The surface this binder covers combines an exposed strand edge, a short helical turn and a largely nonpolar patch of loops and strands. It belongs to the target, an alpha fucosidase A-like C-terminal domain-containing protein from Microbacteriaceae. The binder, a 77-residue miniprotein, lays its first helix across the patch and pairs a strand with the edge. All structures and outcomes here are computed, and none has been measured in the laboratory.

Target sequence: MLLGSDDETLTVLPALPSVWARGAVTGLRARGGLVVDRLEWSPGRASLTVRRVPGAEWLVPADGTRLRTPRDAVPRVDGREVSGGLAIGTEPVRVDVEWRD

Starting binder sequence: SLRRRRAAARAQYEFYLGLFRQKLPNGPGVTIQLELEDPQLQAMADRLIATEFKSRAELDAAMFEFYEAMLRVVDAN

Modelled complex:
């Protein structure tokens, strides 16, 4: 599963690749009613915009959605690190991740 | 180590497989753009993106060939 291994976790790029270059994807669906409007990556970084479809609010985990990231990098939202679960409602949330290749 | 690099290739393959499975006819119609460092892998990726697979079995077979190519690149470097 490329995104979200269950309703409480969203996995962003599950491995550190020597062969990874760049890429972008739009319109991805994940468990729990999550939609990734855009995911893009390049060496040592990724950015995604994620929201929950209207009507799936009952699936919001009590402690938010935990992001699994390359090298357990701490994601940033609005320039601030998010060390716990991320509250993802119907409004898009932009998440930035940076790690050392 | 070779073991670590092969494990990364497997995870990368699973990532790509998940992307392409959402392109199947009953999927959400995702768009995919890939830029890979290896020219042979790039050519395979371009073909996968351009192909309209009719079944999950057809896609999975093509993706496994891509995975094998990824392993050959890992083993050679």
């Amino acid at each position: 599963m490329l995104l979200g291994s269950d309703d409480e976790t969203l996995t962003v790029l599950p491995a550190l690749p020597s062969v990874w270059a760049r890429g972008a994807v739009t319109g991805l669906r994940a468990r729990g009613g999550l939609v990734v409007d855009r995911l893009e990556w390049s060496p040592g970084r990724a950015s995604l915009t994620v929201r929950r479809v209207p009507g799936a609010e009952w699936l919001v985990p009590a402690d938010g959605t935990r992001l699994r990231t390359p090298r357990d990098a701490v994601p940033r939202v609005d320039g601030r690190e998010v060390s716990g679960g991320l509250a993802i409602g119907t409004e898009p949330v932009r998440v930035d991740v940076e790690w050392r290749d | 180590s070779l073991r670590r690099r092969r494990a990364a290739a497997r995870a990368q393959y699973e990532f790509y497989l998940g992307l392409f499975r959402q392109k199947l006819p009953n999927g959400p119609g995702v768009t995919i753009q890939l830029e890979l460092e290896d020219p042979q892998l790039q050519a395979m990726a371009d073909r996968l993106i351009a192909t309209e697979f009719k079944s999950r079995a057809e896609l999975d077979a093509a993706m496994f060939e891509f995975y094998e190519a990824m392993l050959r690149v890992v083993d050679a470097n």

Every swap is in the binder. Each design is built on, and compared with, the working design, meaning the best so far.

Ala8, in the first helix, grazes target Ala15, and Leu34, in the strand, rests on target Trp41. Hypothetically, would Ala8Lys/Leu34Met make the binder worse or better at binding?

Prediction: Far worse. No reliable bound arrangement emerges, so there are no new contacts to explain the loss, and neither swap can be singled out.

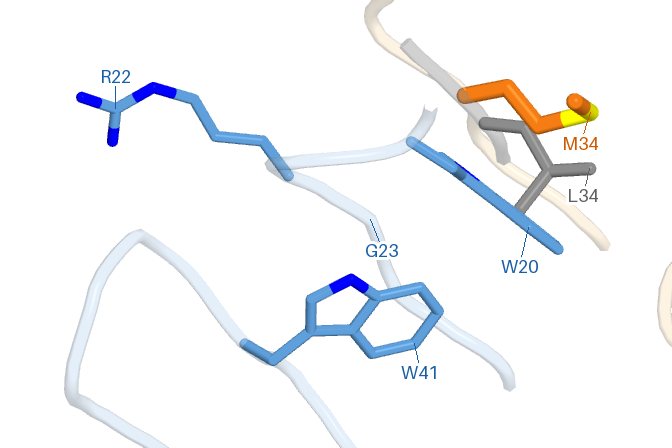
Leu34Met near target Trp20, Arg22 and Trp41, with the old side chain gray, the new one orange and target residues blue. Dashes in these pictures mark polar contacts in a single prediction; the discussion ignores those that don't recur across predictions.

Loop residue Leu36 brushes target Val19 and Ala21. What happens to binding in the Leu36Pro variant?

Prediction: It likely goes down. Proline brushes target Val19 and Trp20, a small change that explains little. Its ring may restrict the backbone awkwardly just after the strand.

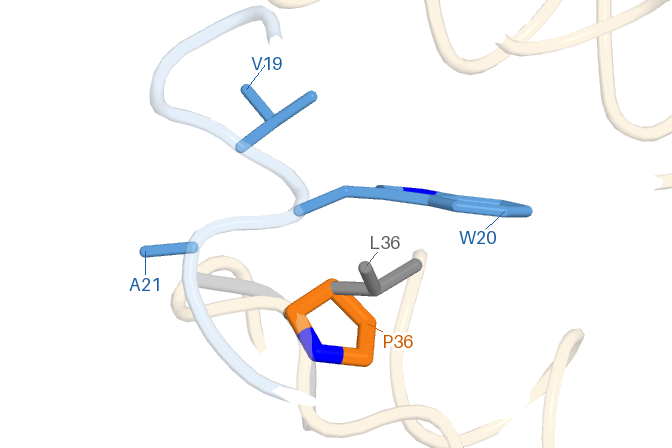
Leu36Pro beside target Val19, Trp20 and Ala21.

Phe15, in the first helix, nestles among target Leu2, Leu13, Pro14 and Trp41. What happens to affinity when Phe15Leu is introduced?

Prediction: Affinity falls. Leucine meets target Met1, Leu2 and Ala15 but misses the other three partners. Binder Leu19 also leaves target Leu28, and binder Gln22 loses its hydrogen bond to target Arg29. Leucine probably cannot fill the space as a broad ring does.

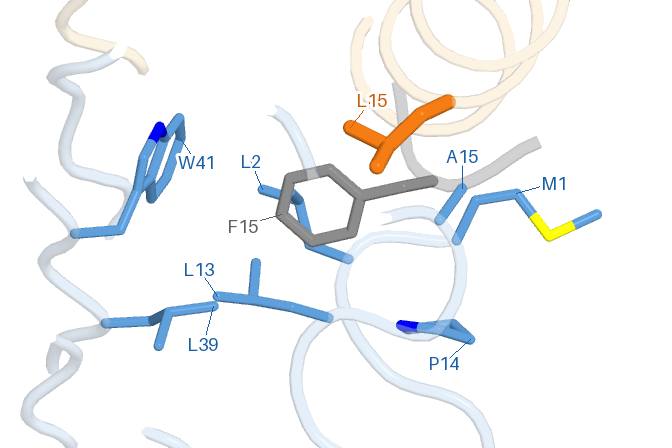
Phe15Leu among target Leu2, Leu13, Pro14, Ala15 and Trp41.

Loop residue Glu37 skims the target from Ser18 to Ala21. State whether Glu37Pro is favourable or unfavourable for binding.

Prediction: Favourable. Proline settles against target Trp20, although binder Gln12 loses that contact. A nonpolar ring plausibly suits tryptophan better than a carboxylate does, and may steady the loop. The working design now carries this swap.

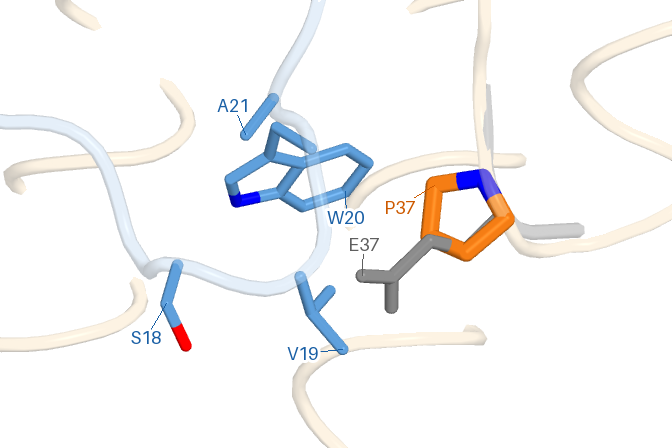
Glu37Pro beside target Ser18, Val19, Trp20 and Ala21.

Near the first helix's end, Gln22 lies against target Leu28 and hydrogen-bonds to the backbone of target Arg29, while Pro25 has no lasting target contact. Is binding enhanced by Gln22Asn/Pro25Ala?

Prediction: Yes, enhanced. The shorter asparagine keeps both interactions, and Ala25 stays clear of the target. Binder Asn26 takes over from binder Pro28 against target Arg29, and binder Val30 leaves target Leu28. Removing proline may relax the helix end, but the two swaps' contributions cannot be separated. Both join the working design.

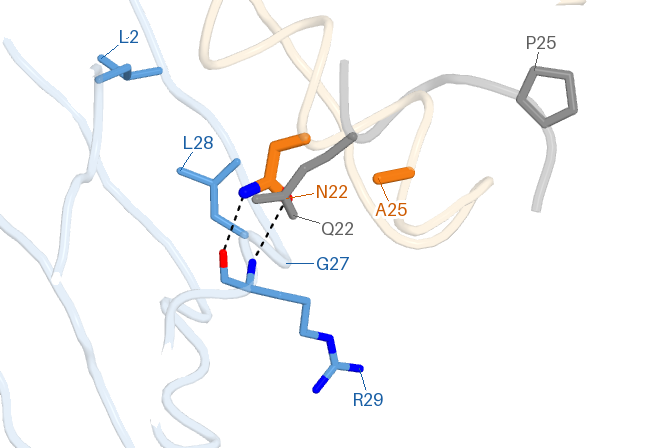
Gln22Asn/Pro25Ala near target Gly27, Leu28 and Arg29.

Phe15 now touches target Leu16 as well as Leu2, Leu13, Pro14 and Trp41. Would Phe15Ile help or hurt the interaction?

Prediction: Hurt. Isoleucine retains only target Leu13, and binder Ile32 slips off target Val25. Being hydrophobic seems insufficient here without the ring's reach.

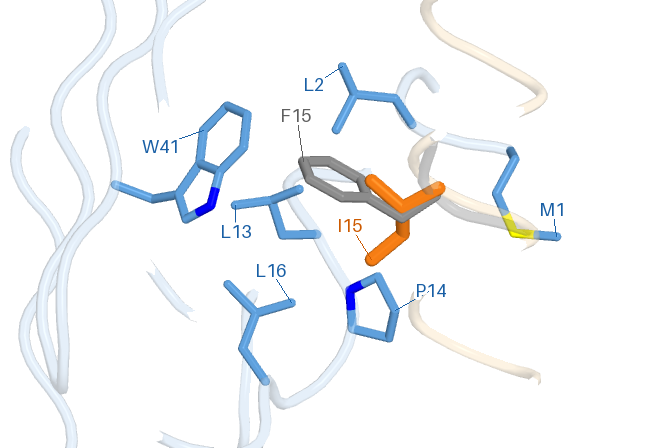
Phe15Ile among target Leu2, Leu13, Pro14, Leu16 and Trp41.

Gln12 lies against target Leu16 and Trp20, one helical turn from Phe15 in its nonpolar pocket. Hypothetically, would Gln12Arg/Phe15Ile make binding worse or better?

Prediction: Far worse. Arginine meets target Pro17 and Trp20, while isoleucine shifts to target Leu2, Ala15 and Leu16. The drop exceeds that for Phe15Ile alone, suggesting that in this combination a long, charged side chain adds a cost on nonpolar surface.

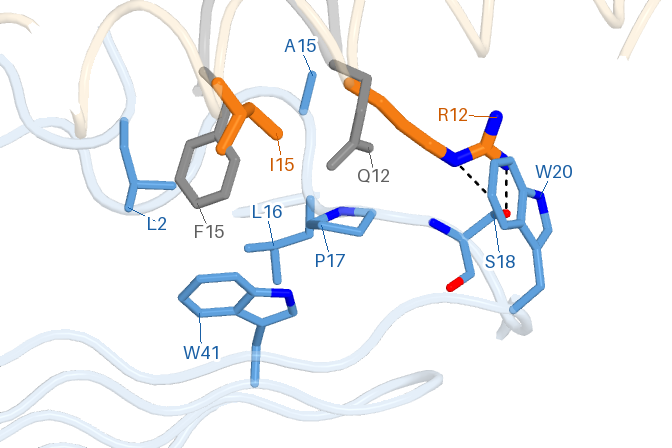
Gln12Arg/Phe15Ile near target Leu2, Ala15, Leu16, Pro17 and Trp20.

Glu14 makes no steady target contact, unlike Phe15 in the pocket beside target Trp41. What happens to binding in the Glu14Asn/Phe15His variant?

Prediction: It likely goes down. Asn14 stays off the target. Histidine keeps target Leu2, Pro14 and Trp41 but misses Leu13 and Leu16, and binder Leu19 picks up target Trp41. The smaller, more polar ring is the likelier cause, though it is not tested alone.

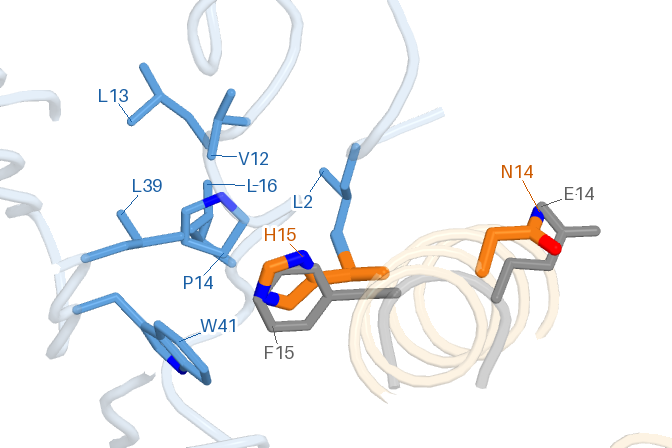
Glu14Asn/Phe15His near target Leu2, Leu13, Pro14, Leu16 and Trp41.

Take the same pair, Glu14 off the interface and Phe15 within it. What happens to affinity when Glu14His/Phe15Val is introduced?

Prediction: Affinity falls. His14 finds no steady partner, and valine reaches only target Leu13 and Pro14. An underfilled pocket would explain this, although the neighbouring swap may contribute.

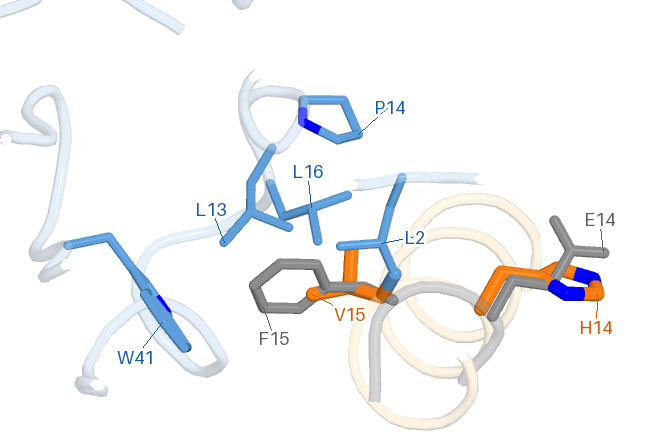
Glu14His/Phe15Val near target Leu2, Leu13, Pro14, Leu16 and Trp41.

Strand residue Leu34 leans on target Trp41. State whether Leu34Ile is favourable or unfavourable for binding.

Prediction: Neither; it looks neutral. Isoleucine leaves Trp41 and only grazes target Arg22 and Gly23, while binder Phe15 gains target Leu39. That gain, or isoleucine's preference for strands, may offset the loss. The working design keeps leucine.

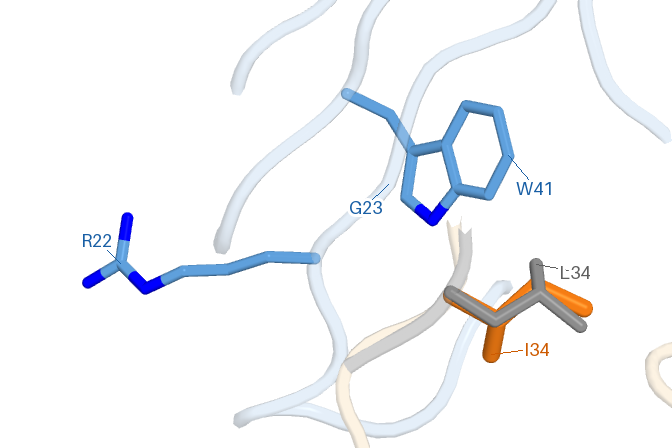
Leu34Ile beside target Arg22, Gly23 and Trp41.

Leu41, in the second helix, rests on target Trp20. Is binding enhanced by Leu41Ile?

Prediction: No, essentially unaltered. Isoleucine has no lasting target contact, so this one seems dispensable. Binder Ile32 also leaves target Val25, suggesting that this loss alone matters little. The swap is not kept.

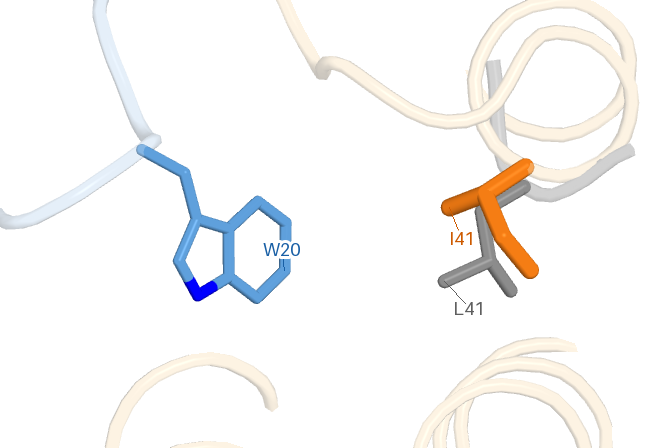
Leu41Ile beside target Trp20.

Ala11, in the first helix, brushes target Ala15. Loop residue Glu35 lies against target Arg22, their backbones hydrogen-bonded. Would Ala11Ser/Glu35Arg help or hurt the interaction?

Prediction: Neither, really. Serine grazes target Pro14 and Ala15, and arginine preserves both interactions with Arg22. Tolerance of a charge reversal suggests that the backbone bond matters more than charge pairing. Neither swap carries forward.

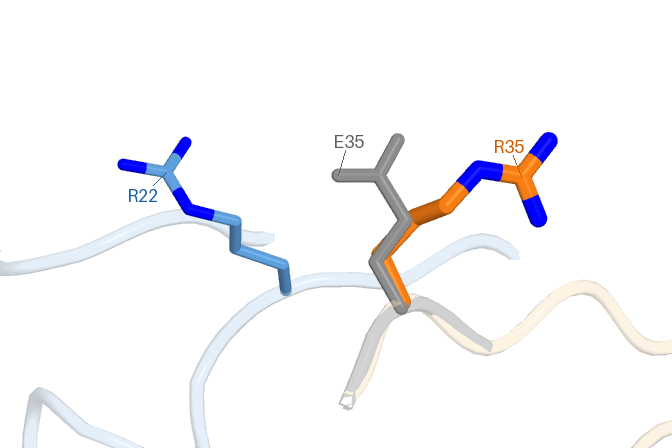
Glu35Arg beside target Arg22.

Leu19, in the first helix, sits among target Leu2, Val25 and Leu28, while Val74, in the third, skims target Trp20. Hypothetically, would Leu19Arg/Val74Ser make binding worse or better?

Prediction: Far worse. The binder finds no dependable placement on the target. Burying a charge among nonpolar side chains is a plausible cause, but serine could also weaken the binder's own packing.

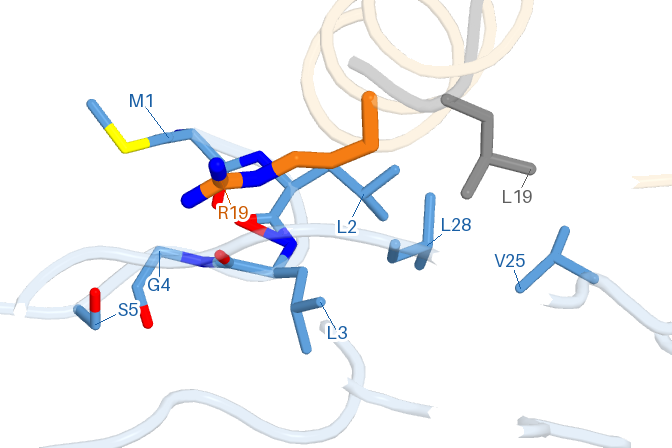
Leu19Arg, laid onto the earlier design's pose, near target Leu2, Val25 and Leu28.

Phe15 spans the pocket from target Leu2 to Trp41, and Leu36 just brushes target Trp20. What happens to binding in the Phe15Met/Leu36Phe variant?

Prediction: It likely goes down. Methionine touches target Met1, Leu13, Pro14 and Ala15 but misses Leu2, Leu16 and Trp41, and Phe36 finds no steady partner. A flexible chain may replace the ring poorly, though either swap could be responsible.

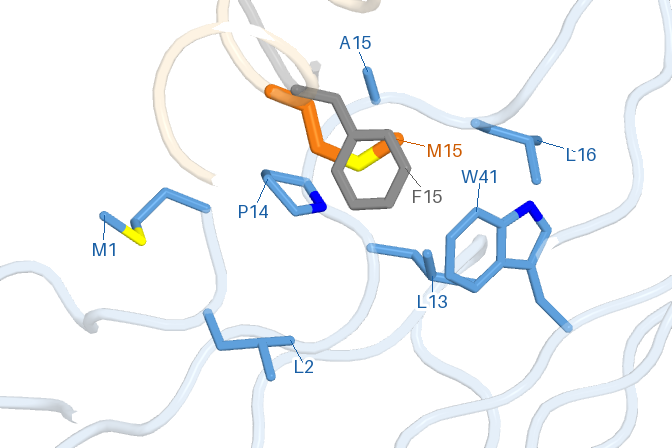
Phe15Met among target Met1, Leu2, Leu13, Pro14, Ala15 and Trp41.

Ala8 now rests on target Pro17, and strand residue Gln33 makes a backbone hydrogen bond with that of target Ala24. What happens to affinity when Ala8Glu/Gln33Asn is introduced?

Prediction: Affinity holds steady. Both interactions survive, probably because position 8 lies at the rim and strand pairing needs no particular side chain. The working design stays as it is.

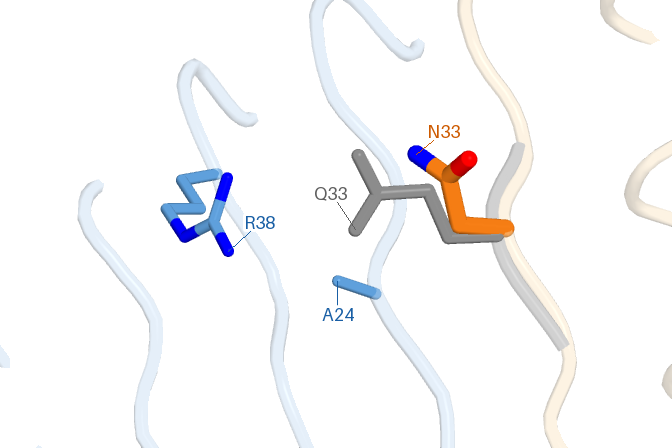
Gln33Asn near target Ala24 and Arg38.

Gln12 touches target Leu16 and Trp20, and Leu19 touches target Leu2, Val25 and Leu28. State whether Gln12Met/Leu19Ile is favourable or unfavourable for binding.

Prediction: Neither; it looks neutral. Methionine keeps both partners, isoleucine keeps only Val25, and binder Phe15 gains target Leu39. Uncharged side chains of similar size appear acceptable, although opposing effects could cancel. Neither swap is retained.

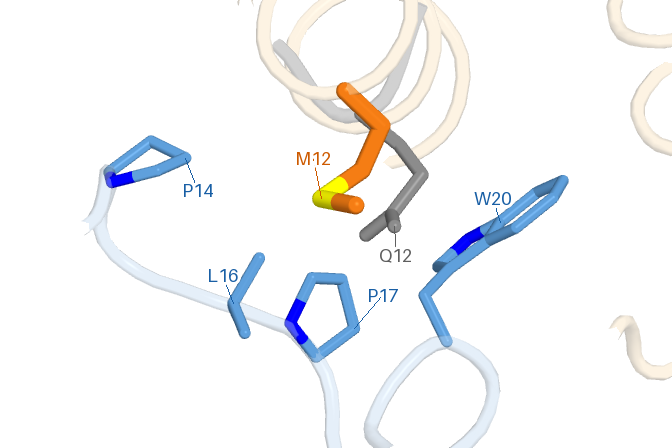
Gln12Met near target Pro14, Leu16, Pro17 and Trp20.

Ala8 contacts target Pro17, while Glu14 has no steady target partner. Is binding enhanced by Ala8Arg/Glu14Asp?

Prediction: No, essentially unaltered. Arginine still meets Pro17, and aspartate stays off the target. Position 8 thus seems to accept either charge, presumably by directing it into water. The working design is unchanged.

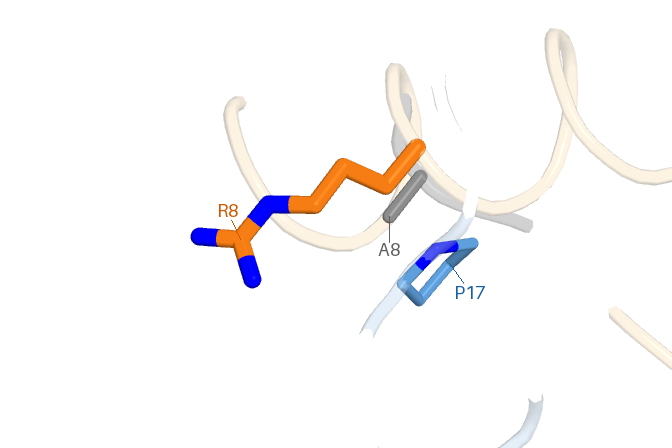
Ala8Arg beside target Pro17.

The best design overall carries Gln22Asn/Pro25Ala/Glu37Pro. It is predicted to bind far better than the starting binder, with a confidently modelled interface.

Final binder sequence: SLRRRRAAARAQYEFYLGLFRNKLANGPGVTIQLELPDPQLQAMADRLIATEFKSRAELDAAMFEFYEAMLRVVDAN

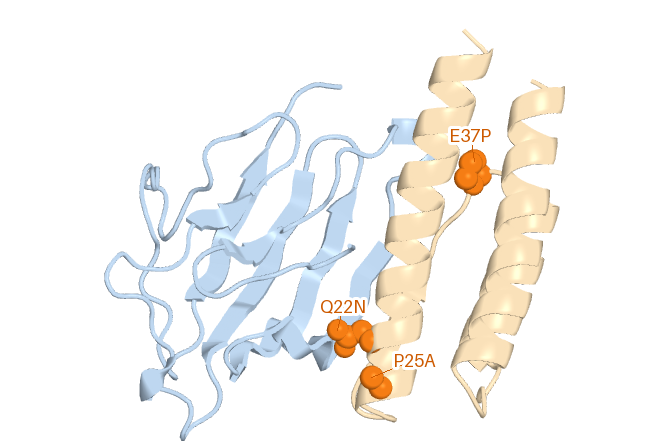
The final complex, with the target pale blue, the binder pale orange and side chains that differ from the start as orange spheres.

Against this target, the predictions favor a nonpolar helix face beside a paired strand. Binder position 15 wants phenylalanine, spanning target Leu2, Leu13, Pro14, Leu16 and Trp41; every design replacing it fares worse. Position 19 suits leucine or isoleucine against target Val25, and position 12 suits glutamine or methionine against target Leu16 and Trp20. At the helix end, Asn22 paired with Ala25 is favored, with Asn22 bonding to the backbone of target Arg29.

Binder Thr31, Gln33 and Glu35 hold target Thr26, Ala24 and Arg22 through backbone hydrogen bonds, and the side chains at 33 and 35 appear to have some latitude, as does position 8. Position 34 accepts leucine or isoleucine. Proline is favored at 37, where it finally rests on target Val19, but not at 36. The predictions also counsel against arginine at 12 or 19 and against Ala8Lys/Leu34Met, though these warnings come from paired swaps.